Interviewer: The target is molybdopterin converting factor subunit 1 from a Thermoplasmatota archaeon: MSEESEVLVKFFASARDIVGKKDLKMEIQQNWKVEDVLETIFKKYPELEEMEDQLLISVNKDRTKKNEVLKDGDEIAVMPPVTGG

The starting antibody Fv, numbered sequentially along each chain, is: VH: QVQLVQSGAEVKKPGASVKVSCRASGYNITDSATSWVRQAPGQGLEWMGWIFAEDDYADYSQKLQGRVTMTTDTSTNTVYMELRTLQSDDTAVYYCARADFDSPSSKHRQHMHVWGQGTTVTVSS VL: DVVMTQSPLSLPVTLGQPASISCRSSQSLLASNGNNFLNWFQQGPGQSPRRLIYKASNRDSGVPDRFSGSGSGTDFTLKISRVEAEDVGVYYCMQLLQLTHTFGGGTKVEIK

Predicted complex (target, then binder):
């Protein structure tokens, strides 16, 4: 049985507007990190790449896990920065 | 016309929980994030977290992680903040405030920035 | 967390004179798009806070032009060109570049 891994990428606010959907299921390879997922997404949505340095990223609602290896079923949130309030 | 109205003052014992409501009028809570900020007597402002109402997606300050939950009810246009396992140093005025997201479009204008009137929570035995 | 340090803690001023409040962050607040993620708030006695300045230098709607914000990176300043009686209160800076937003400790402005 193949050990195919899949993650859920959720897009919020203007990131959602750019991508045109609330979420995207993506198959990932072993040892993938968030940066590999984002590289795949930026190829399809280059306007989102313009925001790359300011995007707020979490894995399973944990901001400290951005640089860890992804696992099957992980949830990645992609949000623009909050500027008011 | 844009307004945030919070629930009334609460007195609690240590170990209890409190749930403060924040009802928006003049805009839909799904259009913005809502922040919560508290202020202990004689002290400065402390950010607690914020919630994006469309998905109930919330982010909390590290200090309060595990004790705070923010939720919404879009049918009543209301945001809630619940703080559990209260201690005396949770005595404070609790505020909700409207927050905006940055936009790739440079034409985005800030929404009217509004704060609720505050809700006094007193924790004493 | 990003530590925000304000000075002075207390600022007595004479009506009609300028006032200047400093805010320093432990990390740069300058994003790659050129924006500084630093807001200023005012809280009058017994009142809810209100936002004065967003993104370091942009006045909010309805904020008098005697208020101005400046600075970049780690050092920021709020200036009141001519203090009026209604300006009494506590002023806070806040960073919003990092996910956990943090306030400065506040500067109390009062008329001497």
């Amino acid at each position: 049985m193949s050990e195919e891994s899949e993650v859920l990428v959720k897009f919020f606010a203007s990131a959602r507007d750019i991508v045109g959907k609330k979420d995207l299921k993506m198959e990932i390879q072993q040892n993938w990190k968030v940066e590999d997922v984002l590289e795949t997404i930026f190829k399809k949505y280059p306007e989102l790449e313009e925001m790359e340095d300011q995007l707020l990223i979490s894995v399973n609602k944990d901001r400290t896990k951005k640089n860890e290896v992804l696992k099957d079923g992980d949830e990645i949130a992609v949000m623009p920065p909050v500027t008011g309030g | 016309q844009v307004q945030l109205v919070q629930s009334g003052a609460e007195v609690k014992k240590p170990g209890a929980s409190v749930k403060v409501s924040c009802r928006a009028s003049g805009y839909n809570i799904t259009d913005s994030a809502t922040s919560w900020v508290r202020q202990a007597p004689g002290q400065g402002l402390e950010w607690m977290g914020w919630i994006f109402a469309e998905d109930d997606y919330a982010d909390y300050s590290q200090k309060l992680q595990g004790r705070v939950t923010m939720t919404t009810d879009t049918s009543t246009n209301t945001v809630y903040m619940e703080l559990r396992t209260l201690q005396s140093d949770d005595t404070a005025v609790y505020y909700c405030a409207r927050a905006d997201f940055d936009s790739p479009s440079s034409k985005h204008r800030q929404h009217m920035h509004v704060w609720g009137q505050g809700t006094t929570v007193t924790v004493s035995s | 967390d990003v530590v925000m340090t304000q000075s002075p803690l207390s600022l007595p001023v004479t009506l009609g004179q300028p006032a200047s409040i400093s805010c320093r962050s432990s990390q740069s607040l300058l994003a790659s798009n050129g924006n500084n993620f630093l807001n200023w708030f005012q809280q009058g006695p017994g009142q809810s806070p209100r936002r004065l300045i967003y993104k370091a230098s942009n006045r909010d709607s309805g904020v008098p032009d005697r208020f101005s914000g400046s600075g970049s990176g780690t050092d920021f300043t709020l200036k009141i060109s001519r203090v009026e009686a209604e300006d009494v209160g506590v002023y806070y800076c806040m960073q919003l570049l990092q996910l956990t937003h943090t306030f400065g400790g506040g500067t109390k402005v009062e008329i001497k």

Designer: All structures and binding effects here are computed, not measured.

Interviewer: The first round pairs VH S103L with VL N39R. What happens?

Designer: Computed binding goes down. In the parent, VH S103 in CDR-H3 grazes target S14, and VL N39 in CDR-L1 lies beside target T83, G84 and G85. Both replacements are bulkier and might crowd these spots, but the variant has no reliable pose to check. Neither is kept.

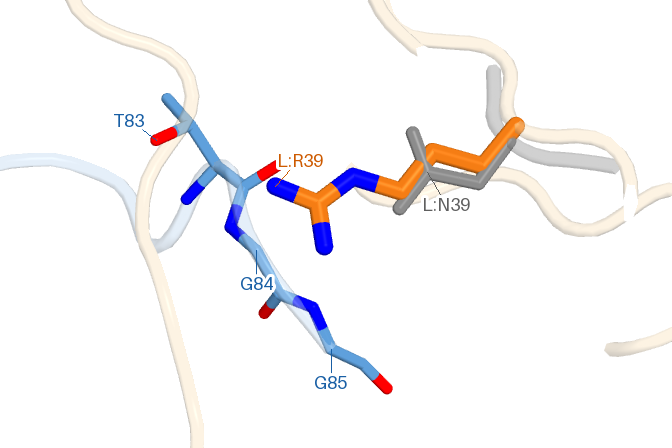
VL N39R laid onto the parent's pose near target T83, G84 and G85, with the old side chain gray, the new one orange and target residues blue. Throughout, dashed lines are the polar contacts of just the one model drawn; a bond that most other predictions lack is treated as absent in the text.

Interviewer: What about VH A99Q and P104S, both in CDR-H3?

Designer: The calculation disfavors them, so the parent stays. VH A99 lightly touches target V82, G84 and G85, while VH P104 rests against target M51. Losing proline could loosen the loop, and polar glutamine may fit poorly, though the variant's placement is too uncertain to say.

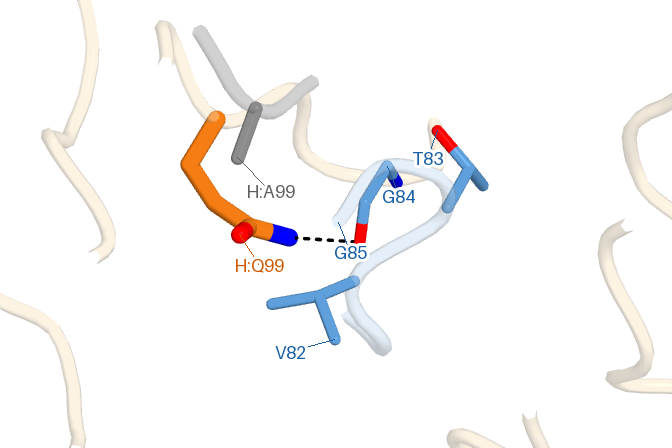
VH A99Q beside target V82 through G85.

Interviewer: And VH E54D with VL S32R?

Designer: The predicted effect is neutral. In CDR-H2, the shorter VH D54 keeps the salt bridge to target R16. In CDR-L1, VL R32 trades serine's hydrogen bond to target D53 for a salt bridge to target E52. Arginine suits that acidic stretch, but even with a few new contacts elsewhere, the pair doesn't displace the parent.

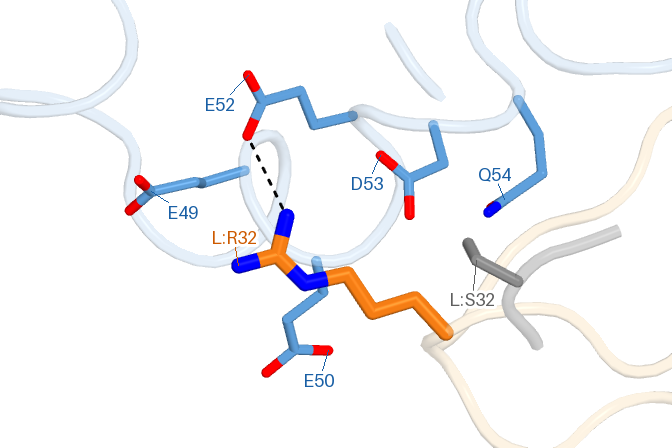
VL S32R near target E49, E50, E52, D53 and Q54.

Interviewer: How do VH S35H and VL T100E fare?

Designer: Computed binding barely moves, and we keep the parent. Histidine in CDR-H1 settles against target G85, which serine only brushed, while VH P104 loses target M51. VL position 100, in CDR-L3, makes no lasting contact as either residue.

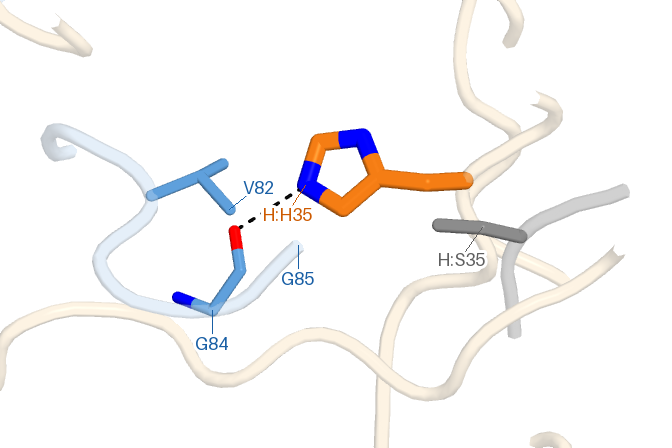
VH S35H with target V82, G84 and G85.

Interviewer: Next, VH D100E and VL L99W?

Designer: They are strongly favored by the calculation and become the new parent. VL L99 in CDR-L3 packed only against target R63, whereas tryptophan covers target L56, I57, S58, R63 and M79. In CDR-H3, VH E100 retains the backbone-to-backbone hydrogen bond with target T83 and adds another involving the backbone. VH D55 also gains a salt bridge to target K10 and a hydrogen bond to target K61. A broad ring covering a largely hydrophobic patch is the likeliest explanation, although the two mutations aren't separated.

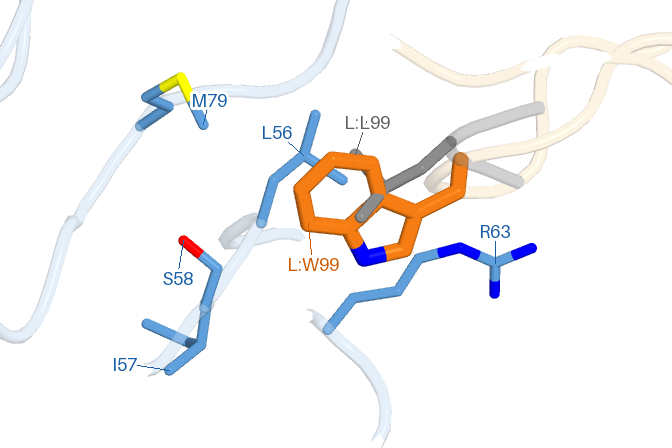
VL L99W against target L56, I57, S58, R63 and M79.

Interviewer: What comes of VH F52H with VH F101S?

Designer: Computed binding falls sharply, so both are discarded. VH F52 in CDR-H2 packed against target F12, and VH F101 in CDR-H3 against target A13, M79, P80 and V82. No dependable pose emerges for the variant. Making two nonpolar anchors polar probably sacrifices that packing, but I can't divide the blame.

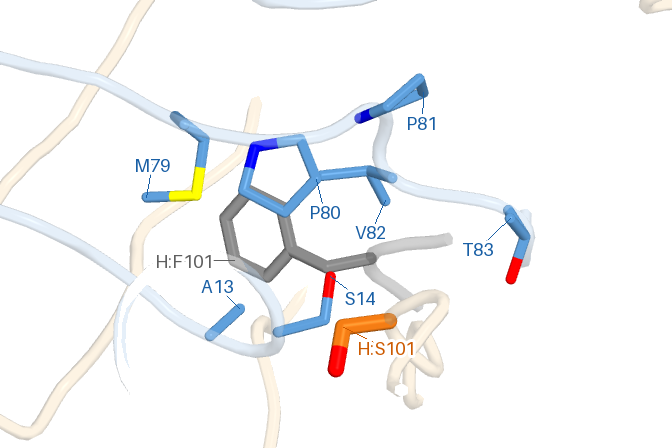
VH F101S among target A13, S14 and M79 through T83.

Interviewer: Then VH D59F and VL S32K?

Designer: The calculation has no real preference, and the parent stands. In CDR-H2, VH F59 still lies against target R63 but cannot form aspartate's salt bridge. VL K32 keeps the backbone hydrogen bond to target D53 and replaces serine's other bond with packing. VL N33 loses its bond to target Q54. These polar contacts seem individually negotiable.

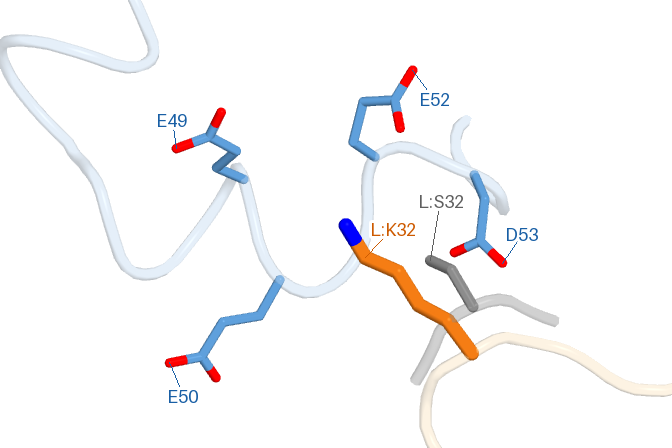
VL S32K near target E49, E50, E52 and D53.

Interviewer: What do VH E100T and H113L do in CDR-H3?

Designer: They leave computed binding about level and aren't adopted. VH T100 preserves both backbone bonds to target T83 and adds another hydrogen bond. VH L113, however, only skims target G84, where histidine packed, and VL F37 and M94 lose contacts with the same target tail. Gains and losses may cancel.

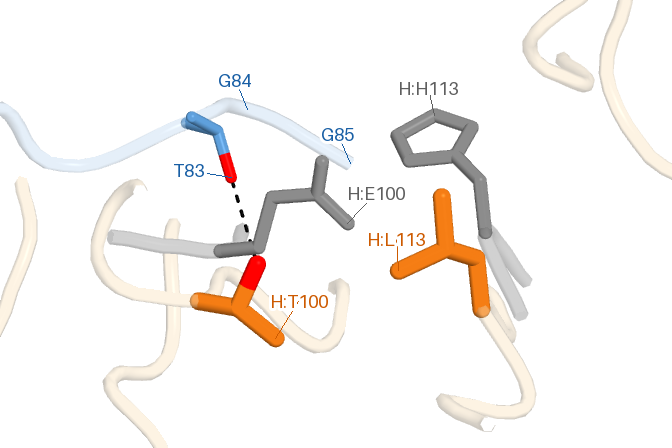
VH E100T and H113L alongside target T83, G84 and G85.

Interviewer: And VH H113Y together with VL M94L?

Designer: The predicted effect is again negligible, so the parent remains. VH Y113 has no stable contact in place of histidine's with target G84. In CDR-L3, VL L94 hardly reaches target G85, which methionine lay against. Those particular contacts with the terminal glycines appear to count for little.

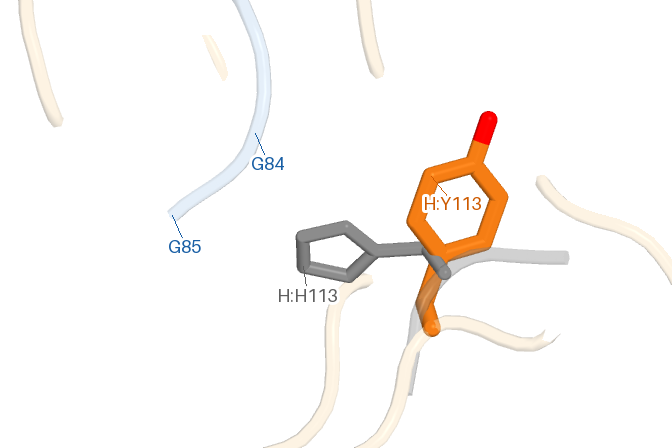
VH H113Y near target G84 and G85.

Interviewer: How about VL N35D and F37M in CDR-L1?

Designer: The predicted effect is negative, and neither carries forward. VL F37 packed against target Q54, P81 and T83; methionine holds only P81. VL W99 also loses target S58, and VL M94 loses target G85. A flexible chain probably covers this surface less well than a flat ring. VL position 35 makes no steady contact either way, though its new charge could matter.

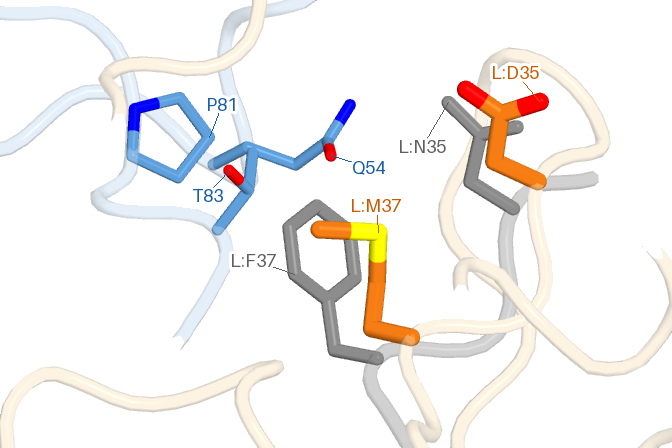
VL F37M and N35D with target Q54, P81 and T83.

Interviewer: What if VH E54D comes with VH S105N?

Designer: That combination is disfavored by the calculation and dropped. VH D54 still pairs with target R16 but lacks the packing on target F12 that glutamate makes in this parent. VH N105 in CDR-H3 just grazes target E47, where serine had no steady contact. Packing on target V82, L56 and T83 also thins. Since VH E54D appeared in a neutral round earlier, I can't simply blame its shorter reach.

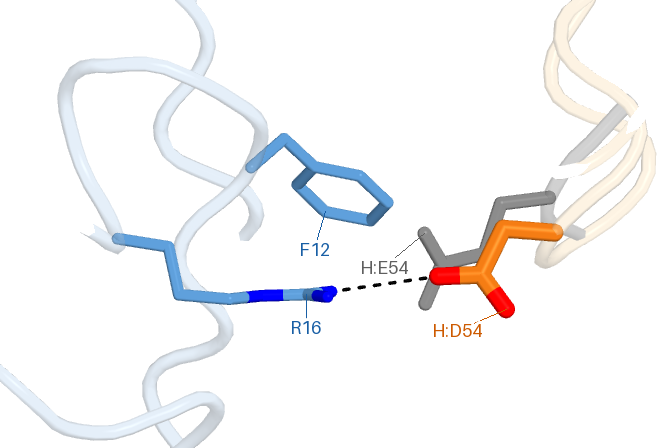
VH E54D beside target F12 and R16.

Interviewer: What about VH D55I and VL L96N?

Designer: Computed binding is essentially unchanged, as is the parent. In CDR-H2, VH I55 gives up the salt bridge to target K10, packs against target F12 and M79, and keeps the backbone bond to target K61. Nearby VH Y57 loses target F12, A77 and M79, so packing seems mostly redistributed. In CDR-L3, VL N96 exchanges packing on target T83 for a hydrogen bond to the backbone of target V82.

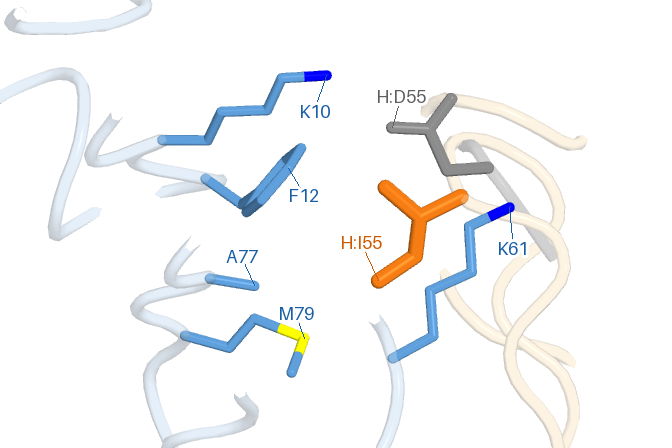
VH D55I among target K10, F12, K61, A77 and M79.

Interviewer: And VH F52R plus VH K107R?

Designer: The calculation strongly disfavors this pair, and it is set aside. VH K107 in CDR-H3 had no persistent contact, and its replacement is conservative. That casts suspicion on VH R52, which puts a positive charge where a ring met target F12. Both rounds replacing VH F52 fare badly in the predictions, but each includes a second mutation and neither gives a trustworthy pose.

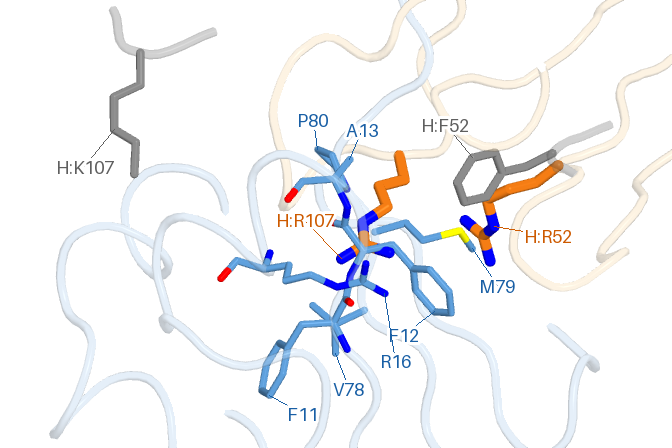
VH F52R and K107R laid onto the parent's pose near target F12, R16 and M79.

Interviewer: What happens with VH E100F and VL A31D?

Designer: Computed binding drops steeply, so we stay with the parent. VH F100 retains both backbone bonds to target T83. In CDR-L1, VL D31 loses alanine's packing on target Q54, and VH A33, W50 and Y57 lose target V82, L56 and A77, respectively. Aspartate may be repelled by the acidic stretch around target D53, or the new ring may shift the fit. The contacts don't settle which.

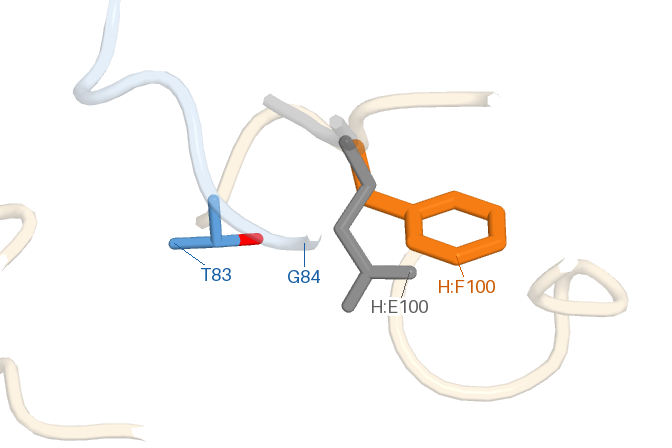
VH E100F next to target T83 and G84.

Interviewer: How do VH A99L and VL F37W fare?

Designer: The predicted effect is positive, and both are kept. VH L99 extends alanine's packing on target G84 to G85. VL W37 preserves the packing on target Q54, P81 and T83 and adds a hydrogen bond to Q54, plausibly through its ring NH. VL N35 now bonds to target Q54 too, and VH F52 reaches target M79, although VH A33 and W50 lose target V82. Either mutation could supply the gain.

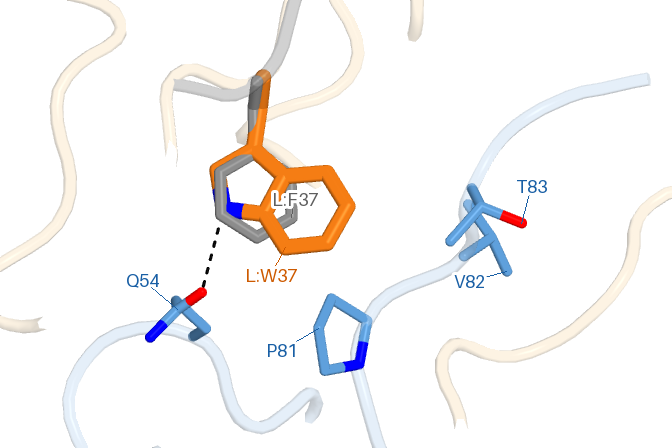
VL F37W with target Q54, P81, V82 and T83.

Interviewer: Which design comes out best overall?

Designer: That one, carrying VH A99L and D100E with VL F37W and L99W. Its computed binding is far above the start's, with moderate confidence in the modelled interface: VH: QVQLVQSGAEVKKPGASVKVSCRASGYNITDSATSWVRQAPGQGLEWMGWIFAEDDYADYSQKLQGRVTMTTDTSTNTVYMELRTLQSDDTAVYYCARLEFDSPSSKHRQHMHVWGQGTTVTVSS VL: DVVMTQSPLSLPVTLGQPASISCRSSQSLLASNGNNWLNWFQQGPGQSPRRLIYKASNRDSGVPDRFSGSGSGTDFTLKISRVEAEDVGVYYCMQLLQWTHTFGGGTKVEIK

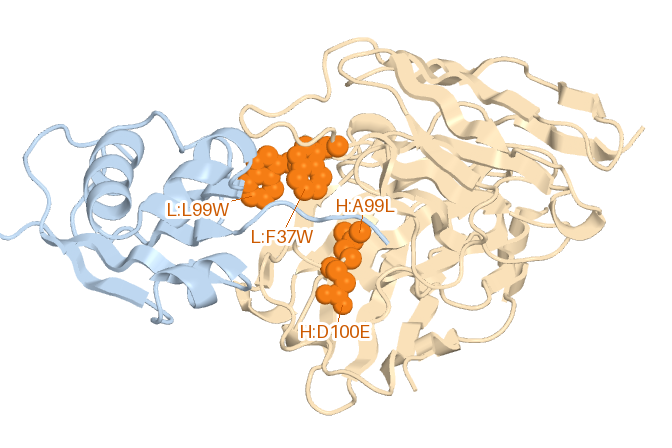
The final complex, with the target pale blue, the binder pale orange and side chains that differ from the start as orange spheres.

Interviewer: So what does this target want from a binder?

Designer: The predictions favor aromatic coverage of its nonpolar surface: VL W99 over target L56, I57 and M79, VH F101 against target A13, M79, P80 and V82, and VH F52 on target F12. At VL 37, they favor a ring that packs on target P81 and T83 and can also hydrogen-bond to target Q54.

Along the target's tail, they favor leucine at VH 99 against the glycines, with backbone hydrogen bonds from VH 100 to target T83 and from VH D102 to target P81. Glutamate or threonine serves at VH 100. Acidic VH E54, D55 and D59 meet target R16, K10 and R63, though the last two bridges appear replaceable.

Since every mutation comes in a pair, the warnings are inferences. The predictions argue against polar or charged replacements for VH F52 and F101, losing the ring at VL 37, and adding acidic residues to CDR-L1 near target D53 and Q54.